Side-chain replacements in a minibinder against a Phaeobacter italicus regulator

A largely helical protein surface that mixes aliphatic side chains, glycines and charged groups poses a problem of both shape and polarity: a binder has to cover the nonpolar parts without stranding charges away from water or a partner. The site studied here, on the anaerobic benzoate catabolism transcriptional regulator of Phaeobacter italicus, was of this kind. All structures and binding effects below were predicted by computation, and none was measured.

The target sequence, possibly one domain of the protein, was: MPHEIDIYVGTMIRQTRRLRGMSQKQLANEIGIKFQQVQKYEAGANRVSASRLWQIANVLEMPLVELFPAANGPETGPTELSPAETRLLLAYRGCDSAGQNAINRVVEGVNALLPALAE

The starting 86-residue minibinder was: SMTLPEKLIEMTVLLAEMQYARSNPGDKRAAREALASKDRFLQLVREIDEILKGKSPPEGRELRRILMSLRSEFLEAYEAVKKAAQ

Here is the predicted structure of the unmutated complex.
């Protein structure tokens, strides 16, 4: 059975990769492995060597320590974002203030539509 | 087929991605993908509009006004991205 830390590490890789807008194939290409190995790493199915973790952290532009839970172990894994949440967050974070204001107006409009449509 | 909340979420994401492309004219991949999303966005608007037609006036009229405002936001950004890509 996968170790809980390996599952945590895999989830952090997946979430950060998605936030960088990177596909599994792109990550695999950057570190010189098959994309199926990335799939297994992200699922916690394969252990990731220390050298491989260093490569992944560099490619994802994140501190290596952030792949691991706090010193007293994982209390909960990071919440995995849906594909839609990932796309929205990346778009929002990449906009200037005018674009962020426009996205905020859209969210307000959708929120007005949702209750009326829920019956 | 997609539920109504799923349609609204996808509409929101497509609009946000269009705003990203407008904000970042140097990201040619984002511009290409955003411009290609126009037909899908407009189809979602039509599908949501069909659902709104079943609502009582004046509720239906106000909700449709909101929907058309979102459509206008998207199309305005679309034209800006298209012009910048030329």
């Amino acid at each position: 059975m996968p170790h809980e830390i390996d599952i945590y590490v895999g989830t952090m890789i997946r979430q950060t990769r998605r936030l960088r807008g990177m596909s599994q194939k792109q990550l695999a290409n950057e570190i010189g492995i098959k994309f199926q190995q990335v799939q297994k790493y992200e699922a916690g199915a394969n252990r990731v060597s220390a050298s491989r973790l260093w490569q992944i952290a560099n490619v994802l532009e994140m501190p290596l320590v952030e792949l691991f839970p706090a010193a007293n172990g994982p209390e909960t894994g990071p919440t995995e974002l849906s594909p839609a949440e990932t796309r929205l967050l990346l778009a929002y974070r990449g906009c200037d203030s005018a674009g962020q204001n426009a996205i905020n107006r859209v969210v307000e409009g959708v929120n007005a539509l949702l209750p009326a449509l829920a019956e | 087929s997609m539920t109504l909340p799923e349609k609204l979420i996808e509409m929101t994401v497509l609009l946000a991605e269009m705003q990203y492309a407008r904000s970042n004219p140097g990201d040619k991949r984002a511009a290409r993908e955003a411009l290609a999303s126009k037909d899908r966005f407009l189809q979602l608007v039509r599908e949501i509009d069909e659902i709104l037609k079943g609502k009582s006036p004046p509720e239906g009229r106000e909700l449709r006004r909101i929907l058309m405002s979102l459509r206008s936001e998207f199309l305005e950004a679309y034209e800006a991205v298209k012009k910048a890509a030329q």

In the starting model, binder helix 1 ran from target Leu117 past Arg87 to Asp96, while helix 3 lay along the target between Arg105 and Ala116. Each mutant was made from, and compared with, the best design so far, called the incumbent.

With E17D+K55Y in place, the mutant was predicted to leave the incumbent the far better binder. Binder Glu17, in helix 1, had formed a salt bridge with target Arg87, and loop residue Lys55 had hydrogen-bonded to the backbone of target Ala116. The mutant could not be placed reliably. A shorter acid and a bulky ring may have failed to reach these partners, but their effects were not separated.

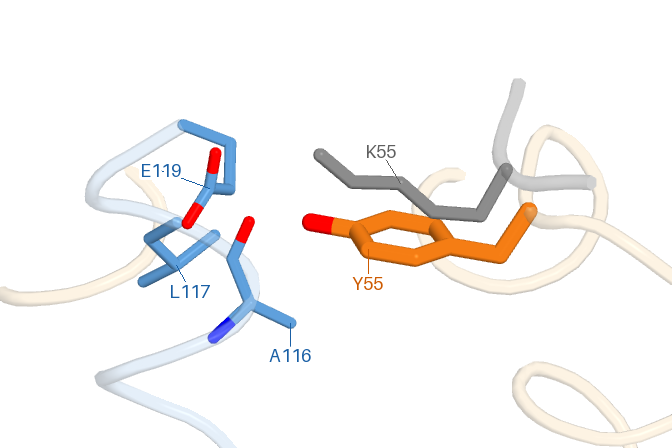
K55Y is shown near target Ala116, Leu117 and Glu119, with the old side chain gray, the new one orange and target residues blue, as in all close-ups. In every panel, a dashed line is a polar contact in that particular model; the description keeps to bonds found in a majority of the models.

For V13A+L63F, the computed binding verdict was strongly unfavorable. Binder Val13 in helix 1 had rested against target Ala84 and Arg87, and Leu63 in helix 3 against target Leu113 and Ala116. No dependable complex emerged, so lost surface at one position could not be distinguished from added bulk at the other.

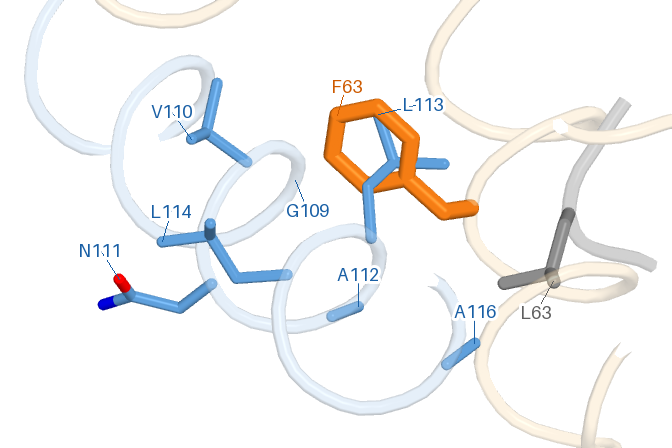
L63F is shown near target Gly109, Val110, Leu113 and Ala116, with the mutant laid onto the earlier design's pose.

After M11W+A16E, the binder was expected to hold the target far more loosely than the incumbent did. In helix 1, Met11 had only grazed target Val110, whereas Ala16 had sat against target Ile103. The new arrangement was uncertain. Burying a carboxylate beside isoleucine would plausibly be costly, although the large tryptophan may also have contributed.

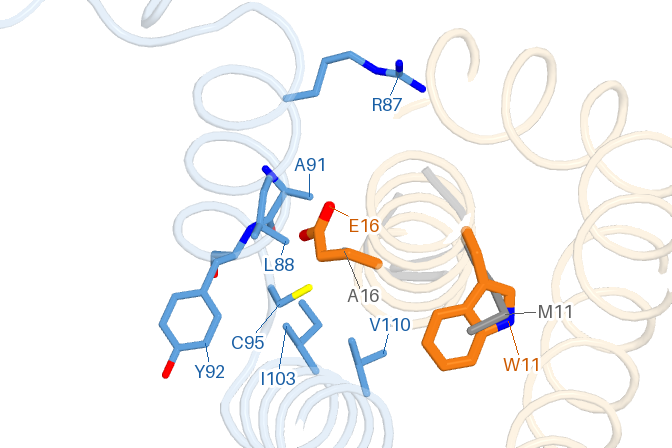
M11W+A16E is shown near target Leu88, Ala91, Ile103 and Val110, with the mutant laid onto the earlier design's pose.

With L14E, the incumbent was roughly matched in predicted binding, and it was retained. Both side chains at this helix 1 position made only marginal contact with target Arg87, and the new acid formed no salt bridge. Binder Leu8 lost contact with target Val110 at no evident cost.

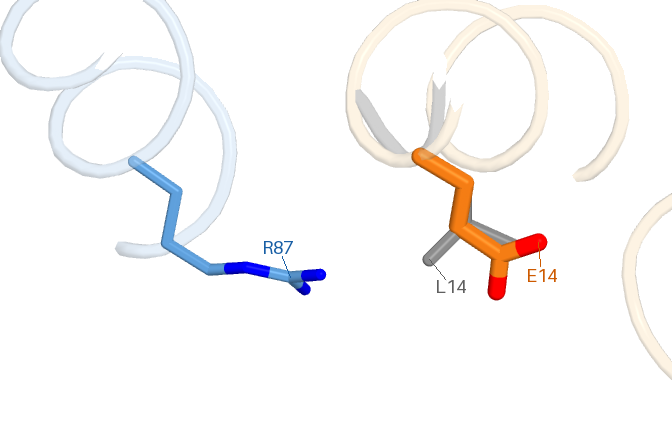
L14E is shown beside target Arg87.

For Y20L, the predicted binding verdict was favorable, and the mutant became the incumbent. Leucine, in helix 1, covered target Ala91 and Gly94 just as tyrosine had. A compact aliphatic group may have fitted these small residues more comfortably, but the unchanged partners did not explain the gain.

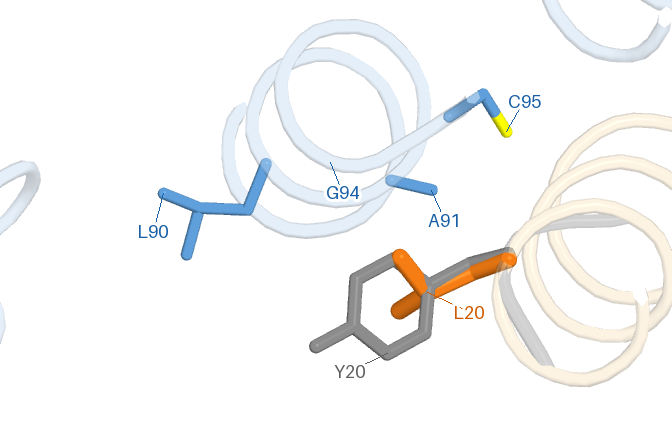
Y20L is shown with target Leu90, Ala91, Gly94 and Cys95.

After L63F alone, the modelled hold on the target was looser than the incumbent's. Leu63 had contacted target Leu113, and the ring also reached Gly109 and Val110. However, binder Leu8 lost target Leu113 and Leu114, and binder Leu15 lost target Val106. Despite gains elsewhere, including binder Leu70 against target Ala102, the ring appeared to be accommodated at the expense of helix 1.

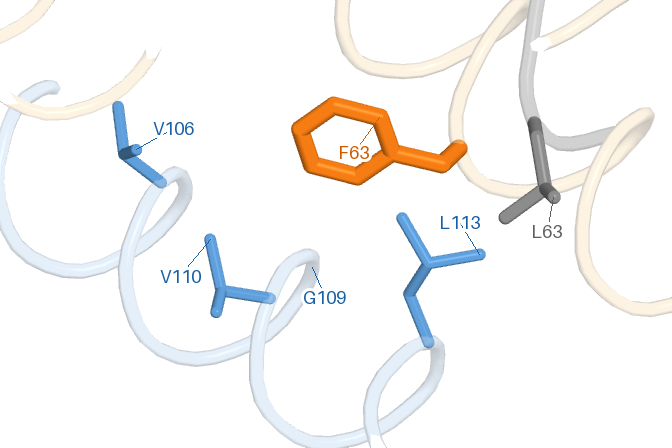
L63F is shown with target Val106, Gly109, Val110 and Leu113, with the old binder laid onto the new pose.

Introducing A16F+E17Y left the incumbent the better predicted binder by a wide margin. Aromatic rings replaced the methyl group facing target Ile103 and the acid paired with target Arg87, and no trustworthy binding geometry resulted. Crowding, loss of the charge pair, or both could have been responsible.

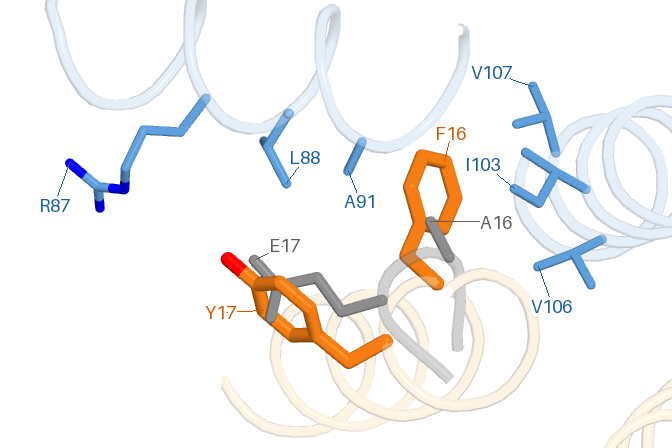
A16F+E17Y is shown with target Arg87, Leu88, Ala91 and Ile103.

For L20F+E73D, the computed verdict on binding was unfavorable. Binder Phe20 still lay against target Ala91 and Gly94, and Asp73 in helix 3 kept the salt bridge to target Arg105, so the contacts offered no explanation. The result was compatible with the earlier preference for leucine over a ring, but the shorter acid could equally have mattered.

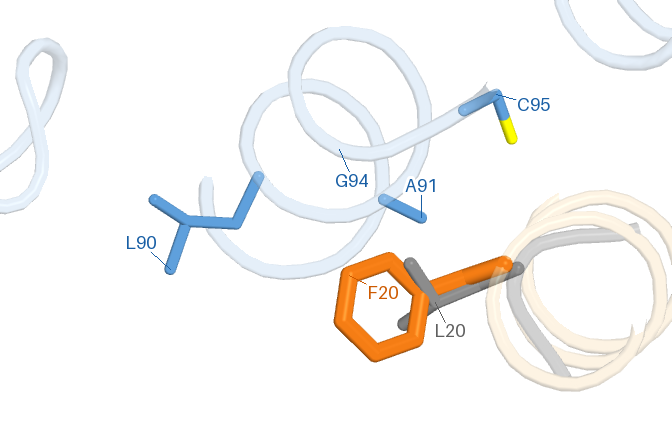
L20F is shown with target Leu90, Ala91, Gly94 and Cys95.

After I66Q+E73Y, the binder was predicted to grip far more loosely than the incumbent. In helix 3, Ile66 had covered target Gly109 and Leu113, and Glu73 had paired with target Arg105. The mutant had no well-defined placement. Putting an amide on a nonpolar patch while removing a charge pair may have undermined this helix's attachment.

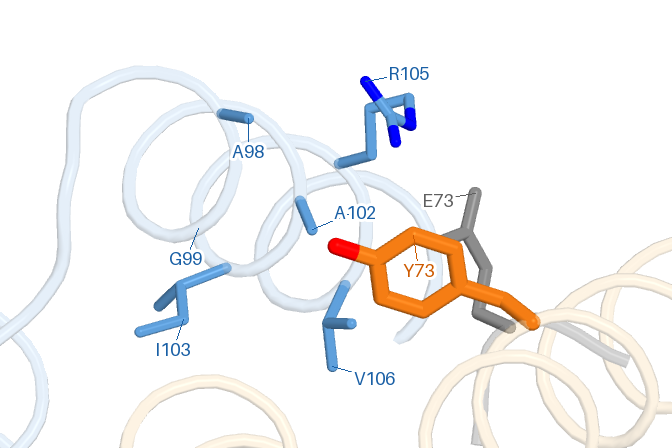
E73Y is shown near target Ala102, Arg105 and Val106, with the mutant laid onto the earlier design's pose.

With L63F+L70A, the incumbent was outperformed in predicted binding, and both replacements were carried forward. Phe63 again extended beyond target Leu113 to Gly109 and Val110. Further along helix 3, Leu70 had leaned on target Val106 and Gly109, whereas alanine merely brushed Val106. Binder Glu73 gained contact with target Ala102, and binder Lys55 lost its hydrogen bond to target Ala116. Because L63F alone had been unfavorable in the same background, L70A made the difference, perhaps by giving the helix room to settle around the ring. L70A was not tested by itself.

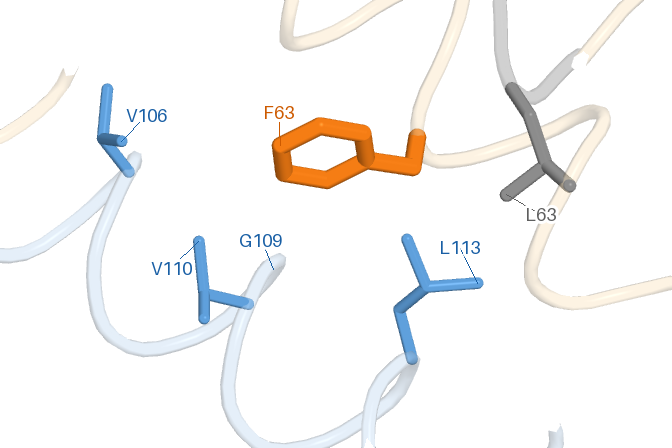
L63F is shown among target Val106, Gly109, Val110 and Leu113, with the old binder laid onto the new pose.

For L8T+L20V, the predicted binding verdict was heavily unfavorable. Thr8 in helix 1 kept leucine's contact with target Val110, but Val20 lost target Ala91 and retained only Gly94. Although contacts formed elsewhere, binder Leu4, Glu10 and Val13 parted from target Leu117, Arg87 and Ala84, respectively. Both new residues were shorter, beta-branched and less suited to a helix than leucine, which may have shifted helix 1.

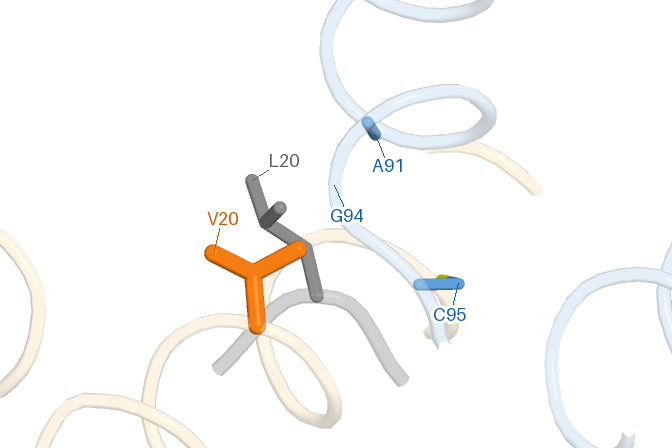
L20V is shown with target Ala91, Gly94 and Cys95.

After A16Y+R22L, the expected hold was far weaker than the incumbent's. Binder Ala16 had faced target Ile103, and Arg22, late in helix 1, had formed a salt bridge with target Asp96. The complex could not be modelled with confidence. Every enlargement of Ala16 had now ended this way, suggesting limited room, although each came with another replacement.

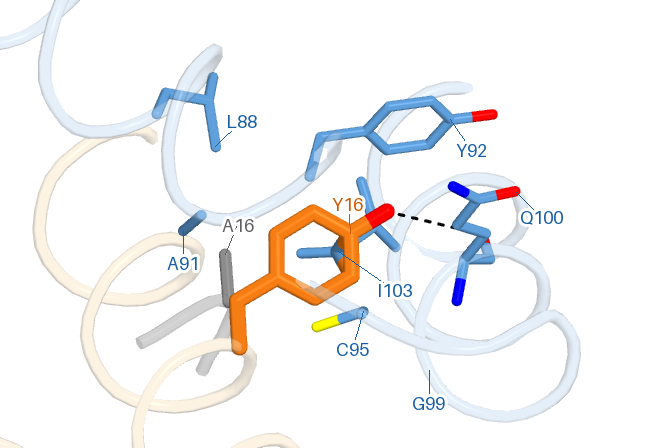
A16Y is shown with target Leu88, Ala91, Tyr92, Cys95 and Ile103.

Introducing I9L+R22K approximately matched the incumbent in computed binding, and neither replacement was kept. In helix 1, Leu9 settled against target Ala84, which isoleucine had scarcely reached, while Lys22 lost the salt bridge to target Asp96 and found no stable partner. Binder Gln19 gained target Ile103. Either the changes offset each other or each mattered little.

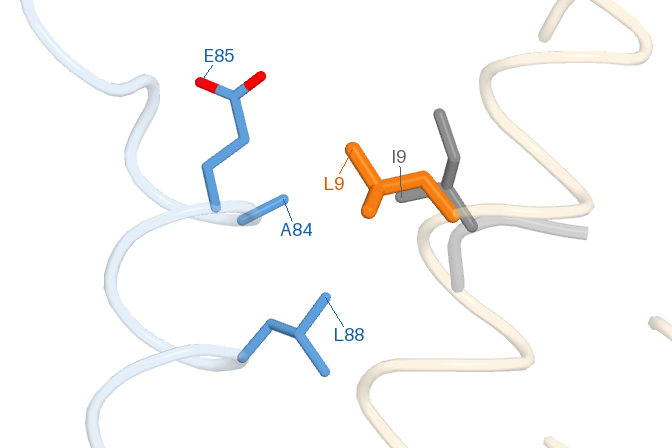
I9L is shown with target Ala84, Glu85 and Leu88.

For Q19L, the predicted binding verdict was neutral, and the incumbent stayed. This helix 1 position kept target Gly99 and exchanged Ala102 for Ile103. Binder Arg22 lost its salt bridge to target Asp96, and binder Glu73 lost target Ala102. That salt bridge again appeared dispensable, at least when new nonpolar contact accompanied its loss.

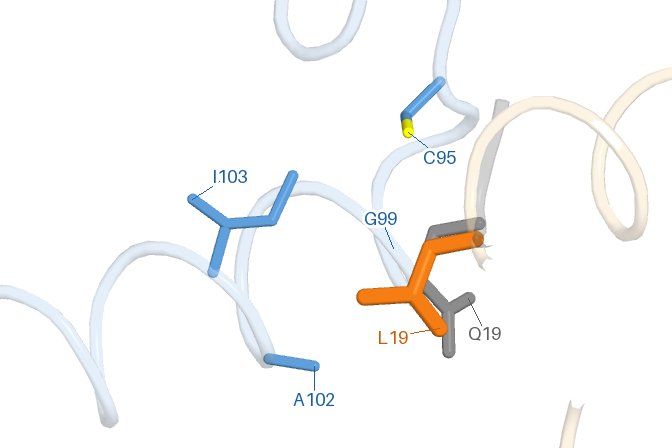
Q19L is shown with target Cys95, Gly99, Ala102 and Ile103.

After E17Q+S23Y, the binder was computed to hold on far more loosely than the incumbent. Glu17 had paired with target Arg87, while Ser23, at the end of helix 1, had nestled against target Cys95 and Asp96, hydrogen-bonding to the latter's backbone and side chain. No credible arrangement was obtained. Glutamine lacked the charge, and tyrosine probably could not reproduce serine's short-range bonds, but neither effect was isolated.

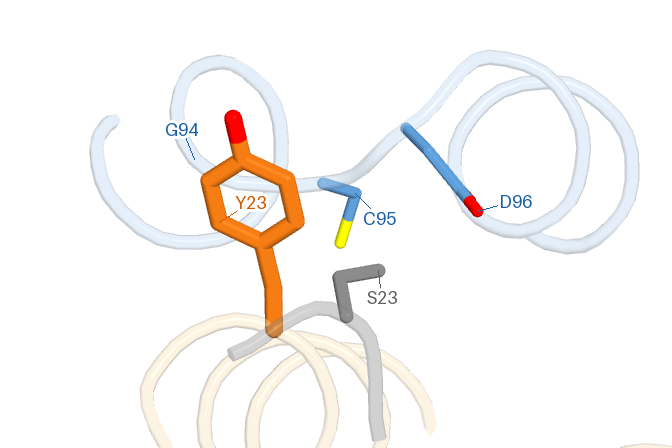
S23Y is shown with target Gly94, Cys95 and Asp96.

With L8A+E17Y, the incumbent remained much the better predicted binder. Ala8 still touched target Val110, and Tyr17 traded the salt bridge for a hydrogen bond to target Arg87 and contact with Ala91. Binder Glu10 also lost its salt bridge to Arg87, and binder Val13 left target Ala84 and Arg87. New contacts with target Leu114 and Leu117 apparently did not compensate for this disruption, the smaller residue at position 8, or both.

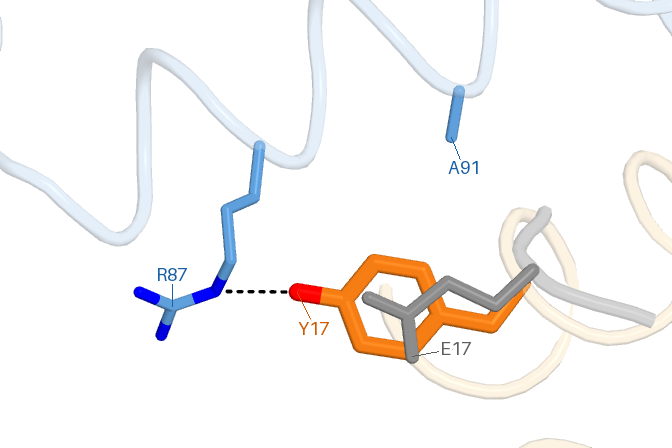
E17Y is shown with target Arg87 and Ala91.

For L20Y+G60A, the computed binding verdict was favorable, and this mutant became the incumbent. The restored Tyr20 covered target Ala91 and Gly94 as leucine had, and Ala60 in helix 3, like glycine, only skimmed target Leu113. Binder Pro57 gained target Ala116, while binder Leu4, Glu10 and Glu73 lost target Leu117, Arg87 and Ala102, respectively. Since leucine had earlier outranked tyrosine, helix stabilization by alanine was a plausible cause, but G60A was not isolated and the preference at position 20 may have changed with the background.

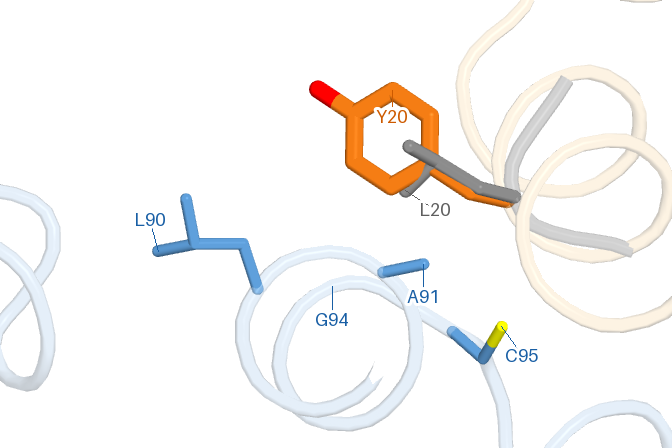
L20Y is shown with target Leu90, Ala91, Gly94 and Cys95.

After P57A, the binder was predicted to hold about as tightly as the incumbent, which was retained. The loop proline had lain against target Ala116 and Leu117, whereas alanine made only glancing contact with Leu117. This peripheral packing therefore seemed to contribute little.

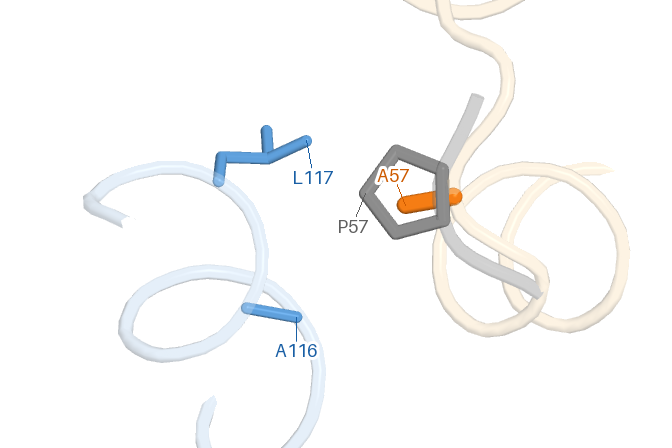
P57A is shown with target Ala116 and Leu117.

The best design overall carried G60A+L63F+L70A, with position 20 returned to tyrosine. It was predicted to bind far better than the start, with a confidently modelled interface.

Its sequence was: SMTLPEKLIEMTVLLAEMQYARSNPGDKRAAREALASKDRFLQLVREIDEILKGKSPPEAREFRRILMSARSEFLEAYEAVKKAAQ

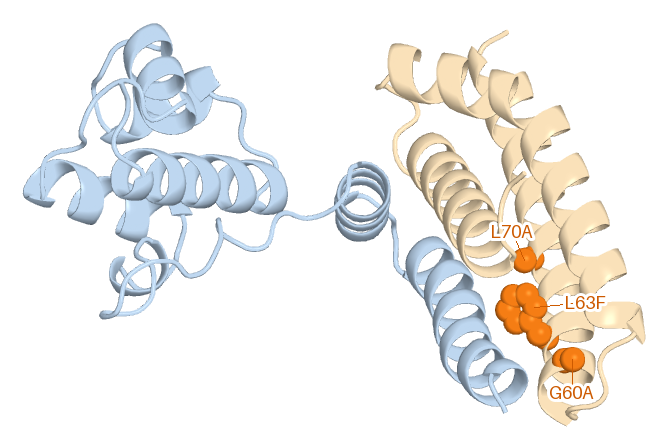
The whole final complex is shown with the target pale blue, the binder pale orange and side chains differing from the start as orange spheres.

Taken together, the predictions favored a nonpolar core bordered by specific polar contacts. On binder helix 1, this meant leucine at position 8 against target Val110 and Leu114, valine at 13 against Ala84 and Arg87, a small residue at 16 against Ile103, glutamate at 17 for Arg87, and serine at 23 for Asp96. Leucine or tyrosine served at position 20, depending on the accompanying residues. On helix 3, they favored phenylalanine at 63 over target Gly109, Val110 and Leu113 when paired with alanine at 70, along with alanine at 60, an aliphatic residue at 66 and glutamate at 73 for target Arg105. Binder positions 9, 14, 19, 22 and 57 tolerated the replacements tried.

The predictions disfavored Phe63 while binder Leu70 remained. They also disfavored mutants that enlarged binder Ala16 or Ser23, shrank Leu8 or Val13, made Ile66 polar, or replaced Glu17 or Glu73, although these cautions rested on paired replacements and were less certain for any single position.